The surface we are looking at is a mostly helical face of a DUF2250 domain-containing protein from Thermoplasmatales. Methionines, leucines and alanines give it a greasy character, with tyrosines, charged side chains and a few loop residues among them. Our binder, a helical miniprotein of 68 residues, lies across this face.

Here is the target: MEDAEIKKKLAMDHQMLMVLEHFQLAKLDYAKNVKIYTSIPQENVEIYIERLYSMELLEKYSGSSVKRTQAKLKKTNEVHKHHTYYELTNKGHYILKDMTEKEYIKYLQVECLKLLVLKRLRKENREKCAKLYDMGLMDKNYEPTSMGLAVVDLARRRQIKIL

And here is the starting binder: MSEKVKEMIKVMEELIKEASPKNARALYFLYLEHKKELEEIAKEEEIPEEAKEVLKEMEEAVKKAAKQ

Computed backbone of the complex, before any changes:
């Protein structure tokens, strides 16, 4: 998967990006602890970790023990690990560096920005609308929030063509 | 104050009211862009105190939303 496609996916899924950013802080962590710090339901965290792993942004830690010097958010050392631990790959570090707050709008897909200005929702767009709701850009009725409209306005100021 | 600055204040006030953990990252990006725009305007004209106060309130809203 090309870096630009990865960045677009991360821009479209704020919670997936939050999970990836968590590993920049934690260095080494597992799904339940990611849930604790992000408040993302553990089932969703596990899905995000699997996606990030398949995109080669996370890798599995192969060691048998986990020390607080490795896992910055652990309170105690773990002689025999009881969880599947993950850490950022070199690519994960690079993508995060490139996906700064300044680049967020740049990598949103035009199709998702168009949904913020459309008056009618199509059935095939339900997944994208749910992600926009999770980002706070749409409300529970899949209508744009003031935040969503501000993102559209910023994209237009950057001369990104939207309907 | 210019019409551009008036509109920026209105938008920032609306965004502050919507601040939440879900939109904290979007709010942060918009805060940075409004801050940058006000800094550019400040090179050419005096920025009213109201705009500075709203920008500061927006920064605090970002911090609060990010803690949740």
């Amino acid at each position: 998967m090309e870096d630009a496609e990865i960045k677009k996916k991360l821009a479209m899924d704020h919670q997936m990006l939050m999970v990836l950013e968590h590993f920049q802080l934690a260095k080494l962590d597992y799904a339940k602890n990611v849930k604790i710090y992000t408040s993302i339901p553990q089932e969703n965290v596990e899905i995000y970790i699997e996606r990030l792993y398949s995109m080669e942004l996370l890798e599995k830690y192969s060691g048998s023990s986990v020390k607080r010097t490795q896992a910055k958010l652990k309170k105690t050392n773990e002689v025999h690990k009881h969880h599947t631990y993950y850490e950022l790959t070199n690519k994960g570090h690079y993508i995060l560096k490139d996906m700064t707050e300044k680049e967020y709008i740049k990598y949103l897909q035009v199709e998702c920005l168009k949904l913020l200005v459309l008056k009618r929702l199509r059935k095939e767009n339900r997944e994208k609308c749910a992600k926009l709701y999770d980002m706070g850009l749409m409300d529970k009725n899949y209508e744009p929030t003031s935040m969503g409209l501000a993102v559209v306005d910023l994209a237009r100021r950057r001369q990104i063509k939207i309907l | 104050m210019s019409e551009k600055v008036k509109e920026m204040i209105k938008v920032m006030e609306e965004l502050i009211k919507e601040a939440s953990p879900k939109n904290a990252r979007a709010l942060y990006f918009l805060y940075l862009e409004h801050k940058k725009e006000l800094e550019e305007i400040a090179k050419e004209e005096e920025i009213p105190e109201e705009a500075k106060e709203v920008l500061k309130e927006m920064e605090e809203a970002v911090k609060k939303a990010a803690k949740q």

All the structures and effects we discuss come from computation, and none from experiment. We compare each mutant with the parent sequence, meaning the best design up to that point.

## Mutant 1: E18H

We begin in the binder's first helix, where Glu18 rests against the target's Thr145 and Ser146. It hydrogen bonds to the Ser146 side chain and to the backbone of Ser146 and Met147. With histidine here, we get a poorer predicted binder. The model cannot place it confidently, perhaps because histidine is a poor substitute for a carboxylate that accepts several hydrogen bonds.

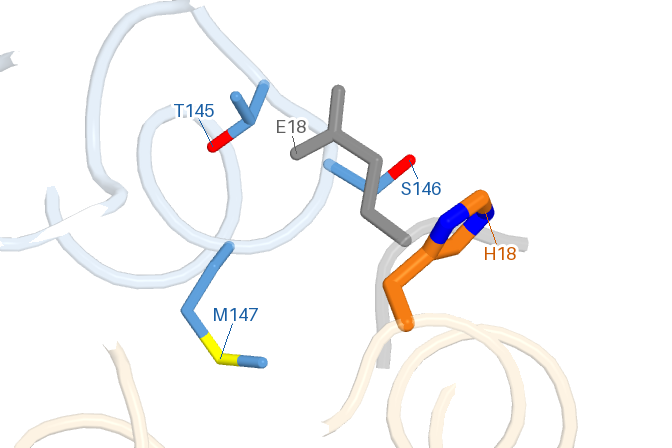
E18H beside target Thr145, Ser146 and Met147, with the old side chain gray, the new one orange and the target's residues blue. In every panel, a dashed line is a polar contact in that particular model; a bond that most other predictions lack is treated as absent in the text.

## Mutant 2: E18S+N23H

Now Glu18 becomes serine, and the binder's loop residue Asn23, which lies against target Gly136 and Met147, becomes histidine. The pair scores far below the parent sequence, with no reliable placement. Serine is probably too short to reach the glutamate's partners, although either replacement could contribute.

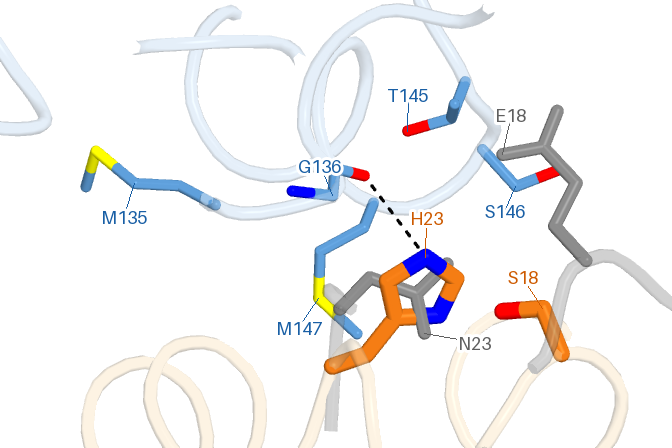
E18S+N23H, with target Gly136, Thr145, Ser146 and Met147.

## Mutant 3: L15Y+F29V

Both replacements alter hydrophobic contacts: binder Leu15 touches target Met147 and Ala150, and binder Phe29 touches target Glu101 and Tyr104. By the model, this mutant is much less likely to bind, and its position is uncertain. Tyrosine may crowd one patch while valine underfills the other, but we cannot separate the effects.

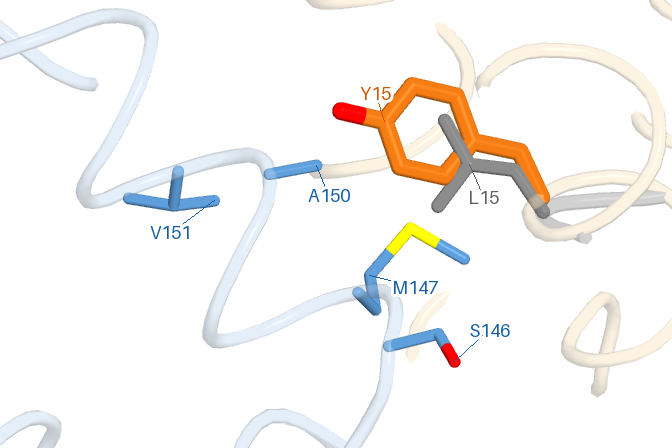
L15Y laid onto the parent's pose, near target Ser146, Met147, Ala150 and Val151.

## Mutant 4: L27M

Leu27, in the binder's second helix, leans on target Met147. Exchanging it for methionine is expected to hurt. We have no trustworthy complex to inspect, but branched leucine may offer a firmer surface than flexible methionine does.

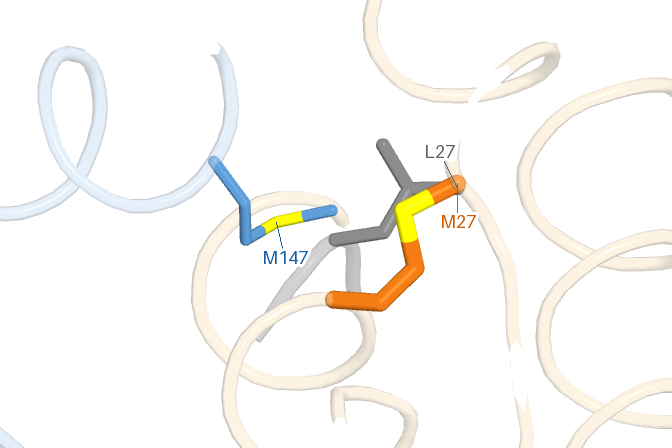
L27M next to target Met147.

## Mutant 5: R25S+E37D

Here two charged residues give way to shorter ones. Binder Arg25 lies along target His14 and Leu17 and forms a salt bridge with Glu21, while binder Glu37 pairs with target Arg157. The result is a far better predicted binder, and it becomes the parent sequence.

Ser25 hydrogen bonds to the target backbone at Ala11 and His14 and touches Met12, whereas Asp37 only grazes Arg157. The neighbors gain too: binder Ala26, Tyr28 and Phe29 now meet target Tyr104, Leu17 and Ala11, respectively. Plausibly, removing the long arginine lets the second helix settle closer, though this mutant alone cannot divide the credit.

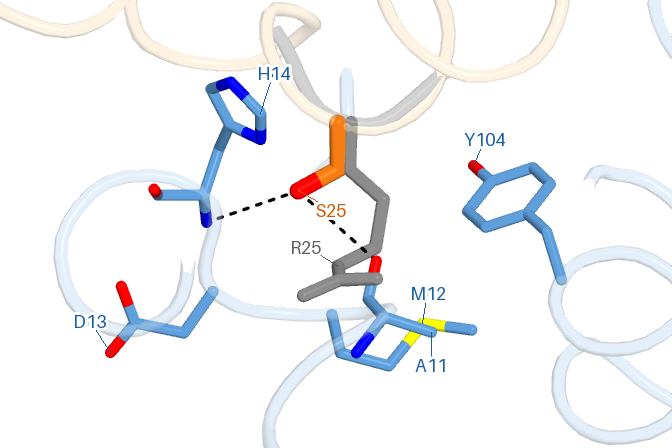
R25S with the old binder laid onto the new pose, near target Ala11, Met12, His14 and Tyr104.

## Mutant 6: N23D+L27A

The binder's Asn23 and Leu27 both touch target Met147, and Asn23 also meets Gly136. Changing them to aspartate and alanine is expected to hurt badly. No dependable arrangement emerges. Likely costs are a charge beside the methionine, the loss of leucine's packing, or both.

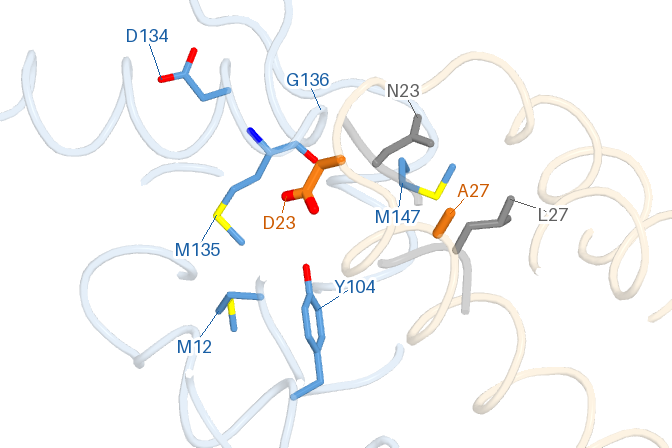
N23D+L27A laid onto the parent's pose, with target Met135, Gly136 and Met147.

## Mutant 7: A26F

Binder Ala26 sits against target Tyr104 and Met147, and this replacement adds a phenyl ring to it. The mutant scores far below the parent sequence and cannot be docked with confidence. The alanine probably occupies a tight spot, where a ring would hold the proteins apart.

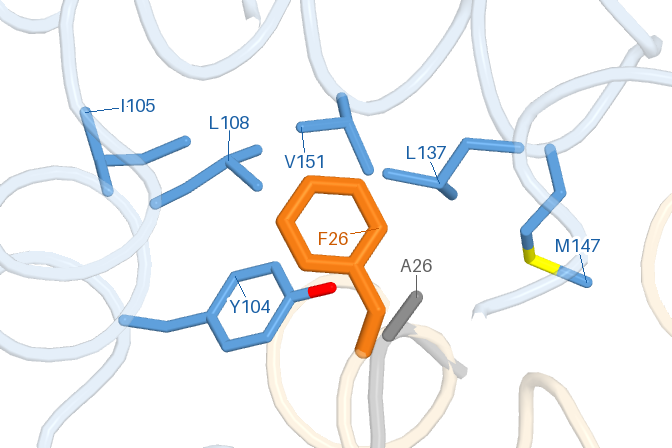
A26F laid onto the parent's pose, among target Tyr104, Leu137, Met147 and Val151.

## Mutant 8: L32F

Phenylalanine now goes in at binder Leu32, which only brushes target Met99 and Glu101. The model finds binding much less likely. The ring makes no lasting target contact. Elsewhere, binder Glu18 loses its bond to the target's Ser146 backbone and binder Val62 leaves target His14, while binder Asp37 gains a salt bridge to target Arg158. These changes do not readily explain so large a drop.

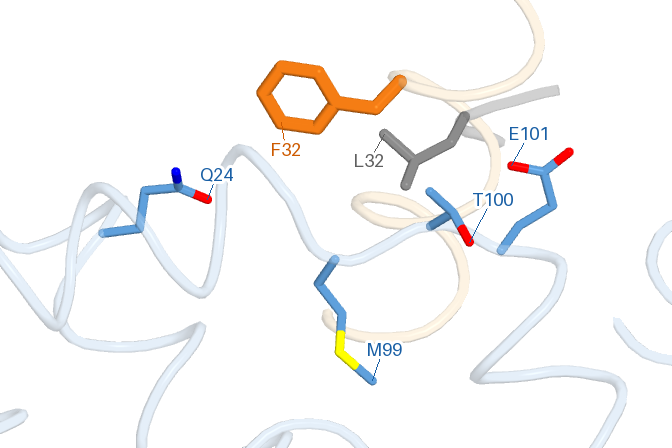
L32F, with target Gln24, Met99, Thr100 and Glu101.

## Mutant 9: D37E

Binder Asp37, scarcely in contact with target Arg157, returns to glutamate while Ser25 stays. This gives a poorer predicted binder, even though the salt bridge to Arg157 comes back. Binder Val62 loses touch with target His14, so the longer side chain may favor a less suitable seating. We can now give aspartate some of the credit for R25S+E37D, and it stays.

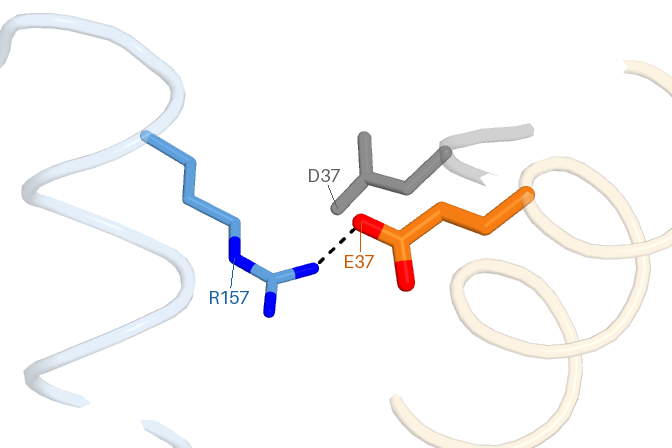
D37E beside target Arg157.

## Mutant 10: E33G

Binder Glu33 lies against target Glu101 and Leu154 and makes a salt bridge with Arg157. Glycine removes that side chain entirely. The mutant scores above the parent sequence and takes its place.

The Gly33 backbone hydrogen bonds to target Arg158, and binder Asp37 now pairs with both Arg157 and Arg158. Binder Ser25 gains a hydrogen bond to target His14, although binder Glu18 gives up its bonds to the target backbone. Glycine usually destabilizes a helix, but here it may make room for Arg158 and relieve repulsion from Glu101.

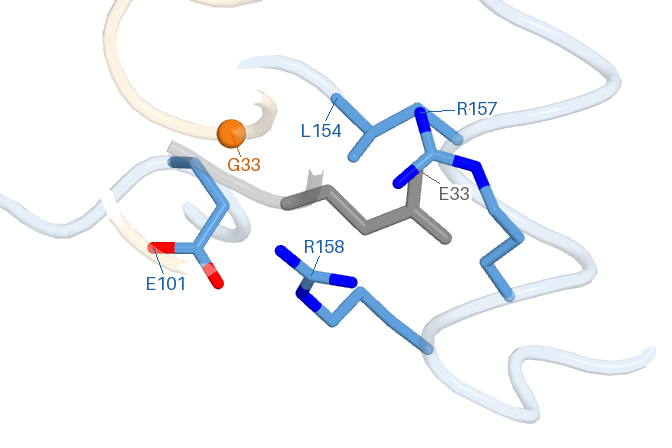
E33G, with target Glu101, Leu154, Arg157 and Arg158.

## Mutant 11: F29M

In this parent sequence, binder Phe29 nestles among target Ala11, Leu17, Thr100, Glu101 and Tyr104. Methionine in its place is expected to hurt. It retains only Ala11 and Tyr104, suggesting that this site needs the breadth of a ring as well as a hydrophobic group.

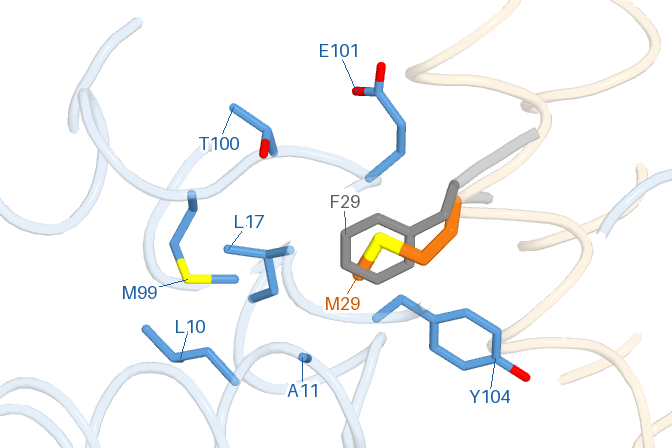
F29M among target Ala11, Leu17, Thr100, Glu101 and Tyr104.

## Mutant 12: A26I+F29W

That same Phe29 grows to tryptophan, while binder Ala26, against target Tyr104 and Met147, grows to isoleucine. Together they make a poorer predicted binder.

Trp29 keeps the phenylalanine's partners, adds target Met99 and hydrogen bonds to the Ala11 backbone. Ile26 trades target Tyr104 for Met135 and Leu137, and binder Ser25 loses its hydrogen bond to target His14. The added bulk may disturb the surrounding fit despite the new contacts, though we cannot say which replacement is responsible.

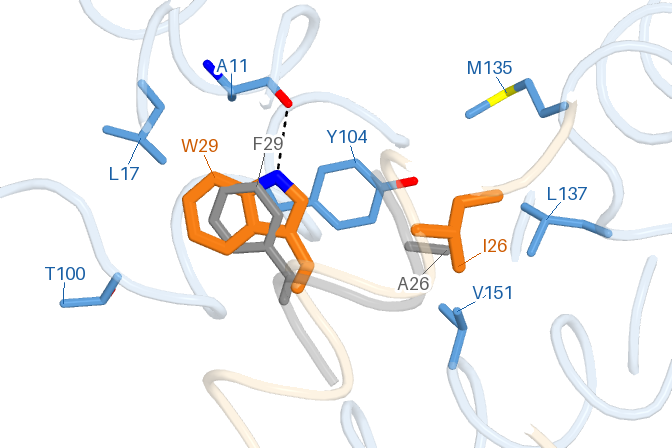
A26I+F29W, with target Ala11, Leu17, Tyr104, Met135 and Leu137.

## Mutant 13: V62L

On the binder's third helix, Val62 just skims target His14 and Met18. Leucine scores about level with the parent sequence, so valine stays. Leu62 does settle against His14, but binder Ser25 loses its packing and a hydrogen bond there, and the changes may simply cancel.

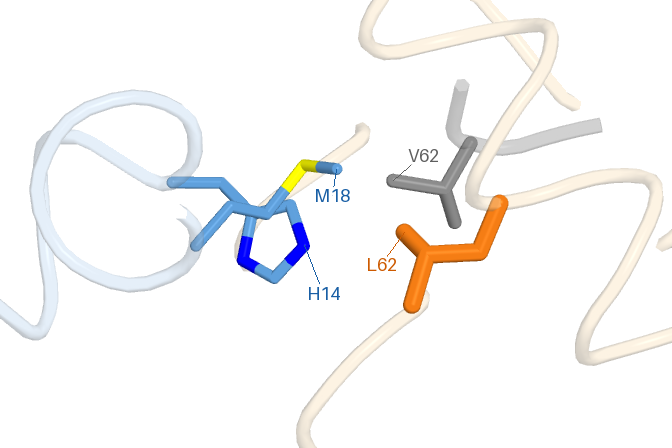
V62L near target His14 and Met18.

## Mutant 14: K22I+D37L

Two charged binder residues turn hydrophobic. Lys22 hydrogen bonds to target Tyr133 and touches Asp134, and Asp37 pairs with target Arg157 and Arg158. This mutant is far less likely to bind, by the model, which finds no convincing placement. Neither new side chain can make those polar interactions, so either loss could be the cause.

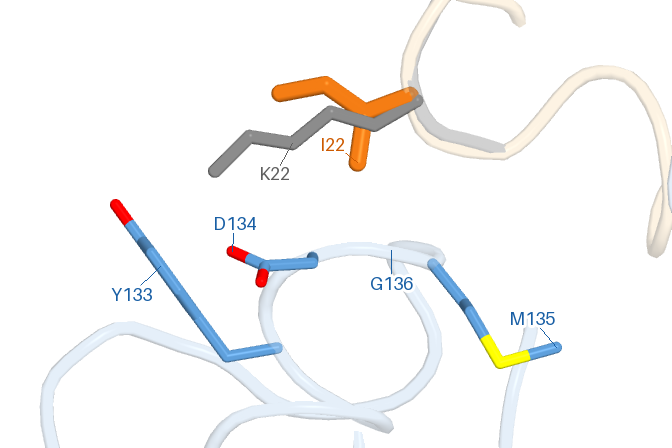
K22I laid onto the parent's pose, beside target Tyr133, Asp134, Met135 and Gly136.

## Mutant 15: A26F+D37E

With Gly33 now present, we revisit binder Ala26, against target Tyr104 and Met147, and binder Asp37, paired with the target's arginines. The combination scores far below the parent sequence and yields no reliable complex. Each replacement was unfavorable alone, and glycine apparently does not rescue the pair.

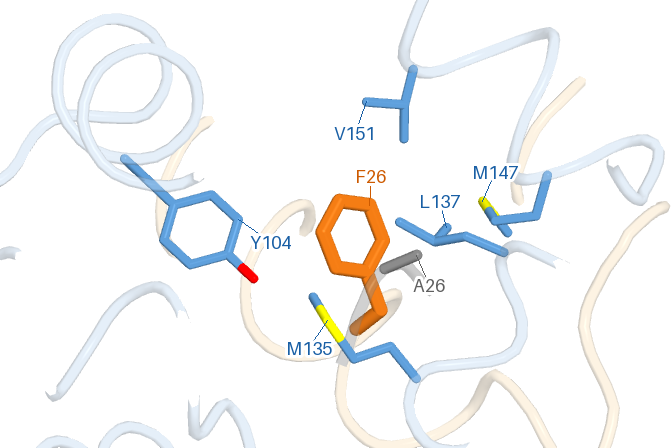
A26F, with target Tyr104, Met135, Leu137, Met147 and Val151.

## Mutant 16: K36R

Binder Lys36 forms a salt bridge with target Glu101. Arginine is expected to make little difference, and we keep lysine. The bridge survives, which suggests that either positive side chain can serve here.

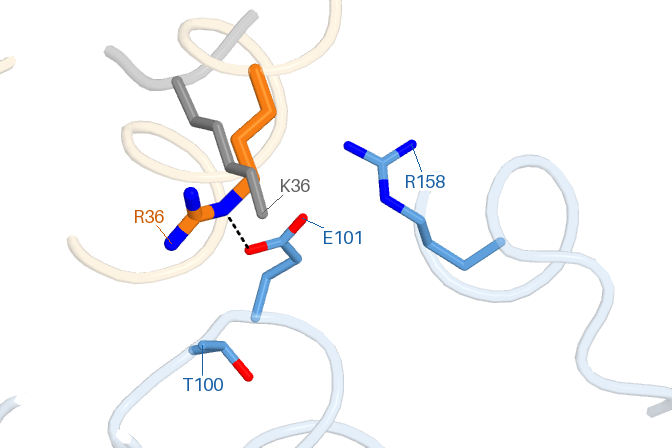
K36R near target Thr100, Glu101 and Arg158.

## Mutant 17: Y28D

Binder Tyr28 spreads over target His14, Leu17, Met18 and Glu21, and hydrogen bonds to that glutamate. With aspartate, we have a much poorer predicted binder. Asp28 finds no stable partner, the binder shifts, and its Lys63 loses hold of target Met18 and Tyr37. Losing the ring probably removes an anchor, and the new charge may also repel Glu21.

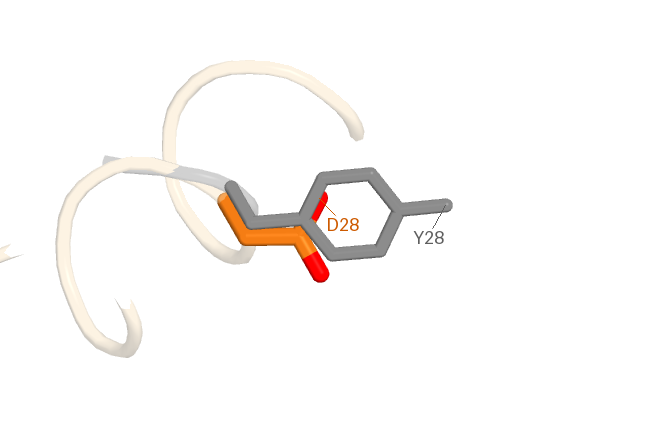
Y28D with the old binder laid onto the new pose, and no target residue near enough to draw.

## Mutant 18: E14D+K67N

Binder Glu14 hydrogen bonds to target Ser146, and binder Lys67 touches target Ser39. Shortening both leaves predicted binding essentially unchanged, so the parent sequence stands. Asp14 has no persistent contact, while Asn67 hydrogen bonds to the Ser39 backbone. Either these positions matter little, or a loss offsets a gain.

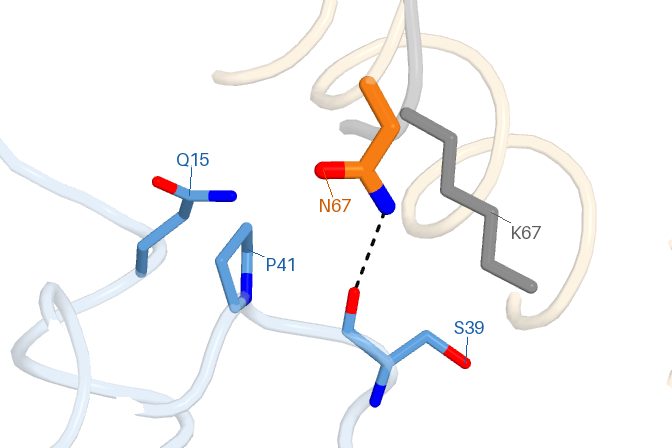
K67N, with target Gln15, Ser39 and Pro41.

## Mutant 19: N23Y+L32N

Binder Asn23, against target Gly136 and Met147, becomes tyrosine, and binder Leu32, hardly reaching target Glu101, becomes asparagine. These replacements are expected to hurt severely.

Tyr23 keeps the same partners, and Asn32 has no consistent one. Binder Lys22 moves its hydrogen bond to the backbone of target Tyr133, while binder Tyr28 and Lys63 both lose target Met18. Tyrosine may displace the loop, or Leu32 may support the binder's own structure, but the contacts do not settle it.

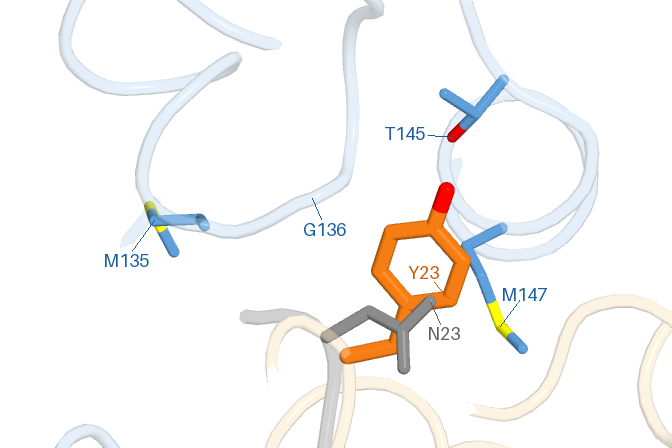
N23Y beside target Met135, Gly136, Thr145 and Met147.

## What this target wants

The best design in the series carries R25S+E33G+E37D. It is a far better predicted binder than the start, and its interface is modelled with confidence.

Here is its sequence: MSEKVKEMIKVMEELIKEASPKNASALYFLYLGHKKDLEEIAKEEEIPEEAKEVLKEMEEAVKKAAKQ

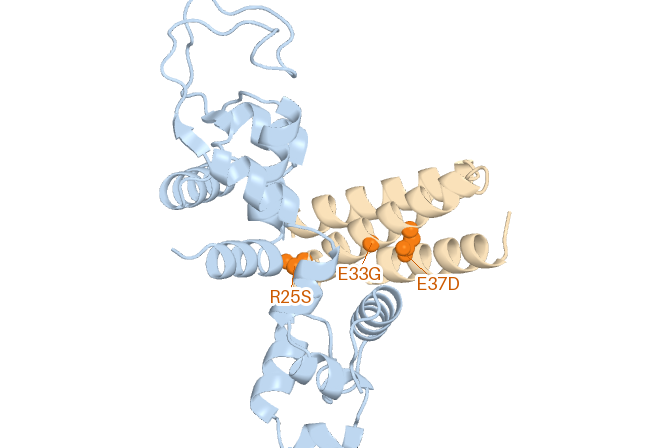
The whole final complex, with the target pale blue, the binder pale orange and the side chains that differ from the start as orange spheres.

The predictions favor an interface built around the binder's second helix. It carries two aromatic anchors: Tyr28, over target His14, Leu17, Met18 and Glu21, and Phe29, reaching from target Ala11 to Tyr104. Alongside them, binder Leu15, Asn23, Ala26, Leu27 and Leu30 gather around target Met147. Small residues are favored where the helix appears to run close to the target, with serine at binder position 25, alanine at 26 and glycine at 33.

Around that center, the predictions favor matched polar partners. Binder Glu18 bonds to target Ser146, and binder Lys22 to target Tyr133. Lysine or arginine at binder position 36 meets target Glu101, and at position 37 aspartate is preferred to glutamate opposite target Arg157 and Arg158.

In the binder, the model argues against bulk at position 26, removing the rings at 28 or 29, histidine at 18, methionine at 27 and phenylalanine at 32. Every mutant that changes Asn23 also fares badly, though always alongside another replacement. And an added contact is no guarantee of better predicted binding: on this surface, a shorter side chain can do more, apparently by letting its neighbors fit.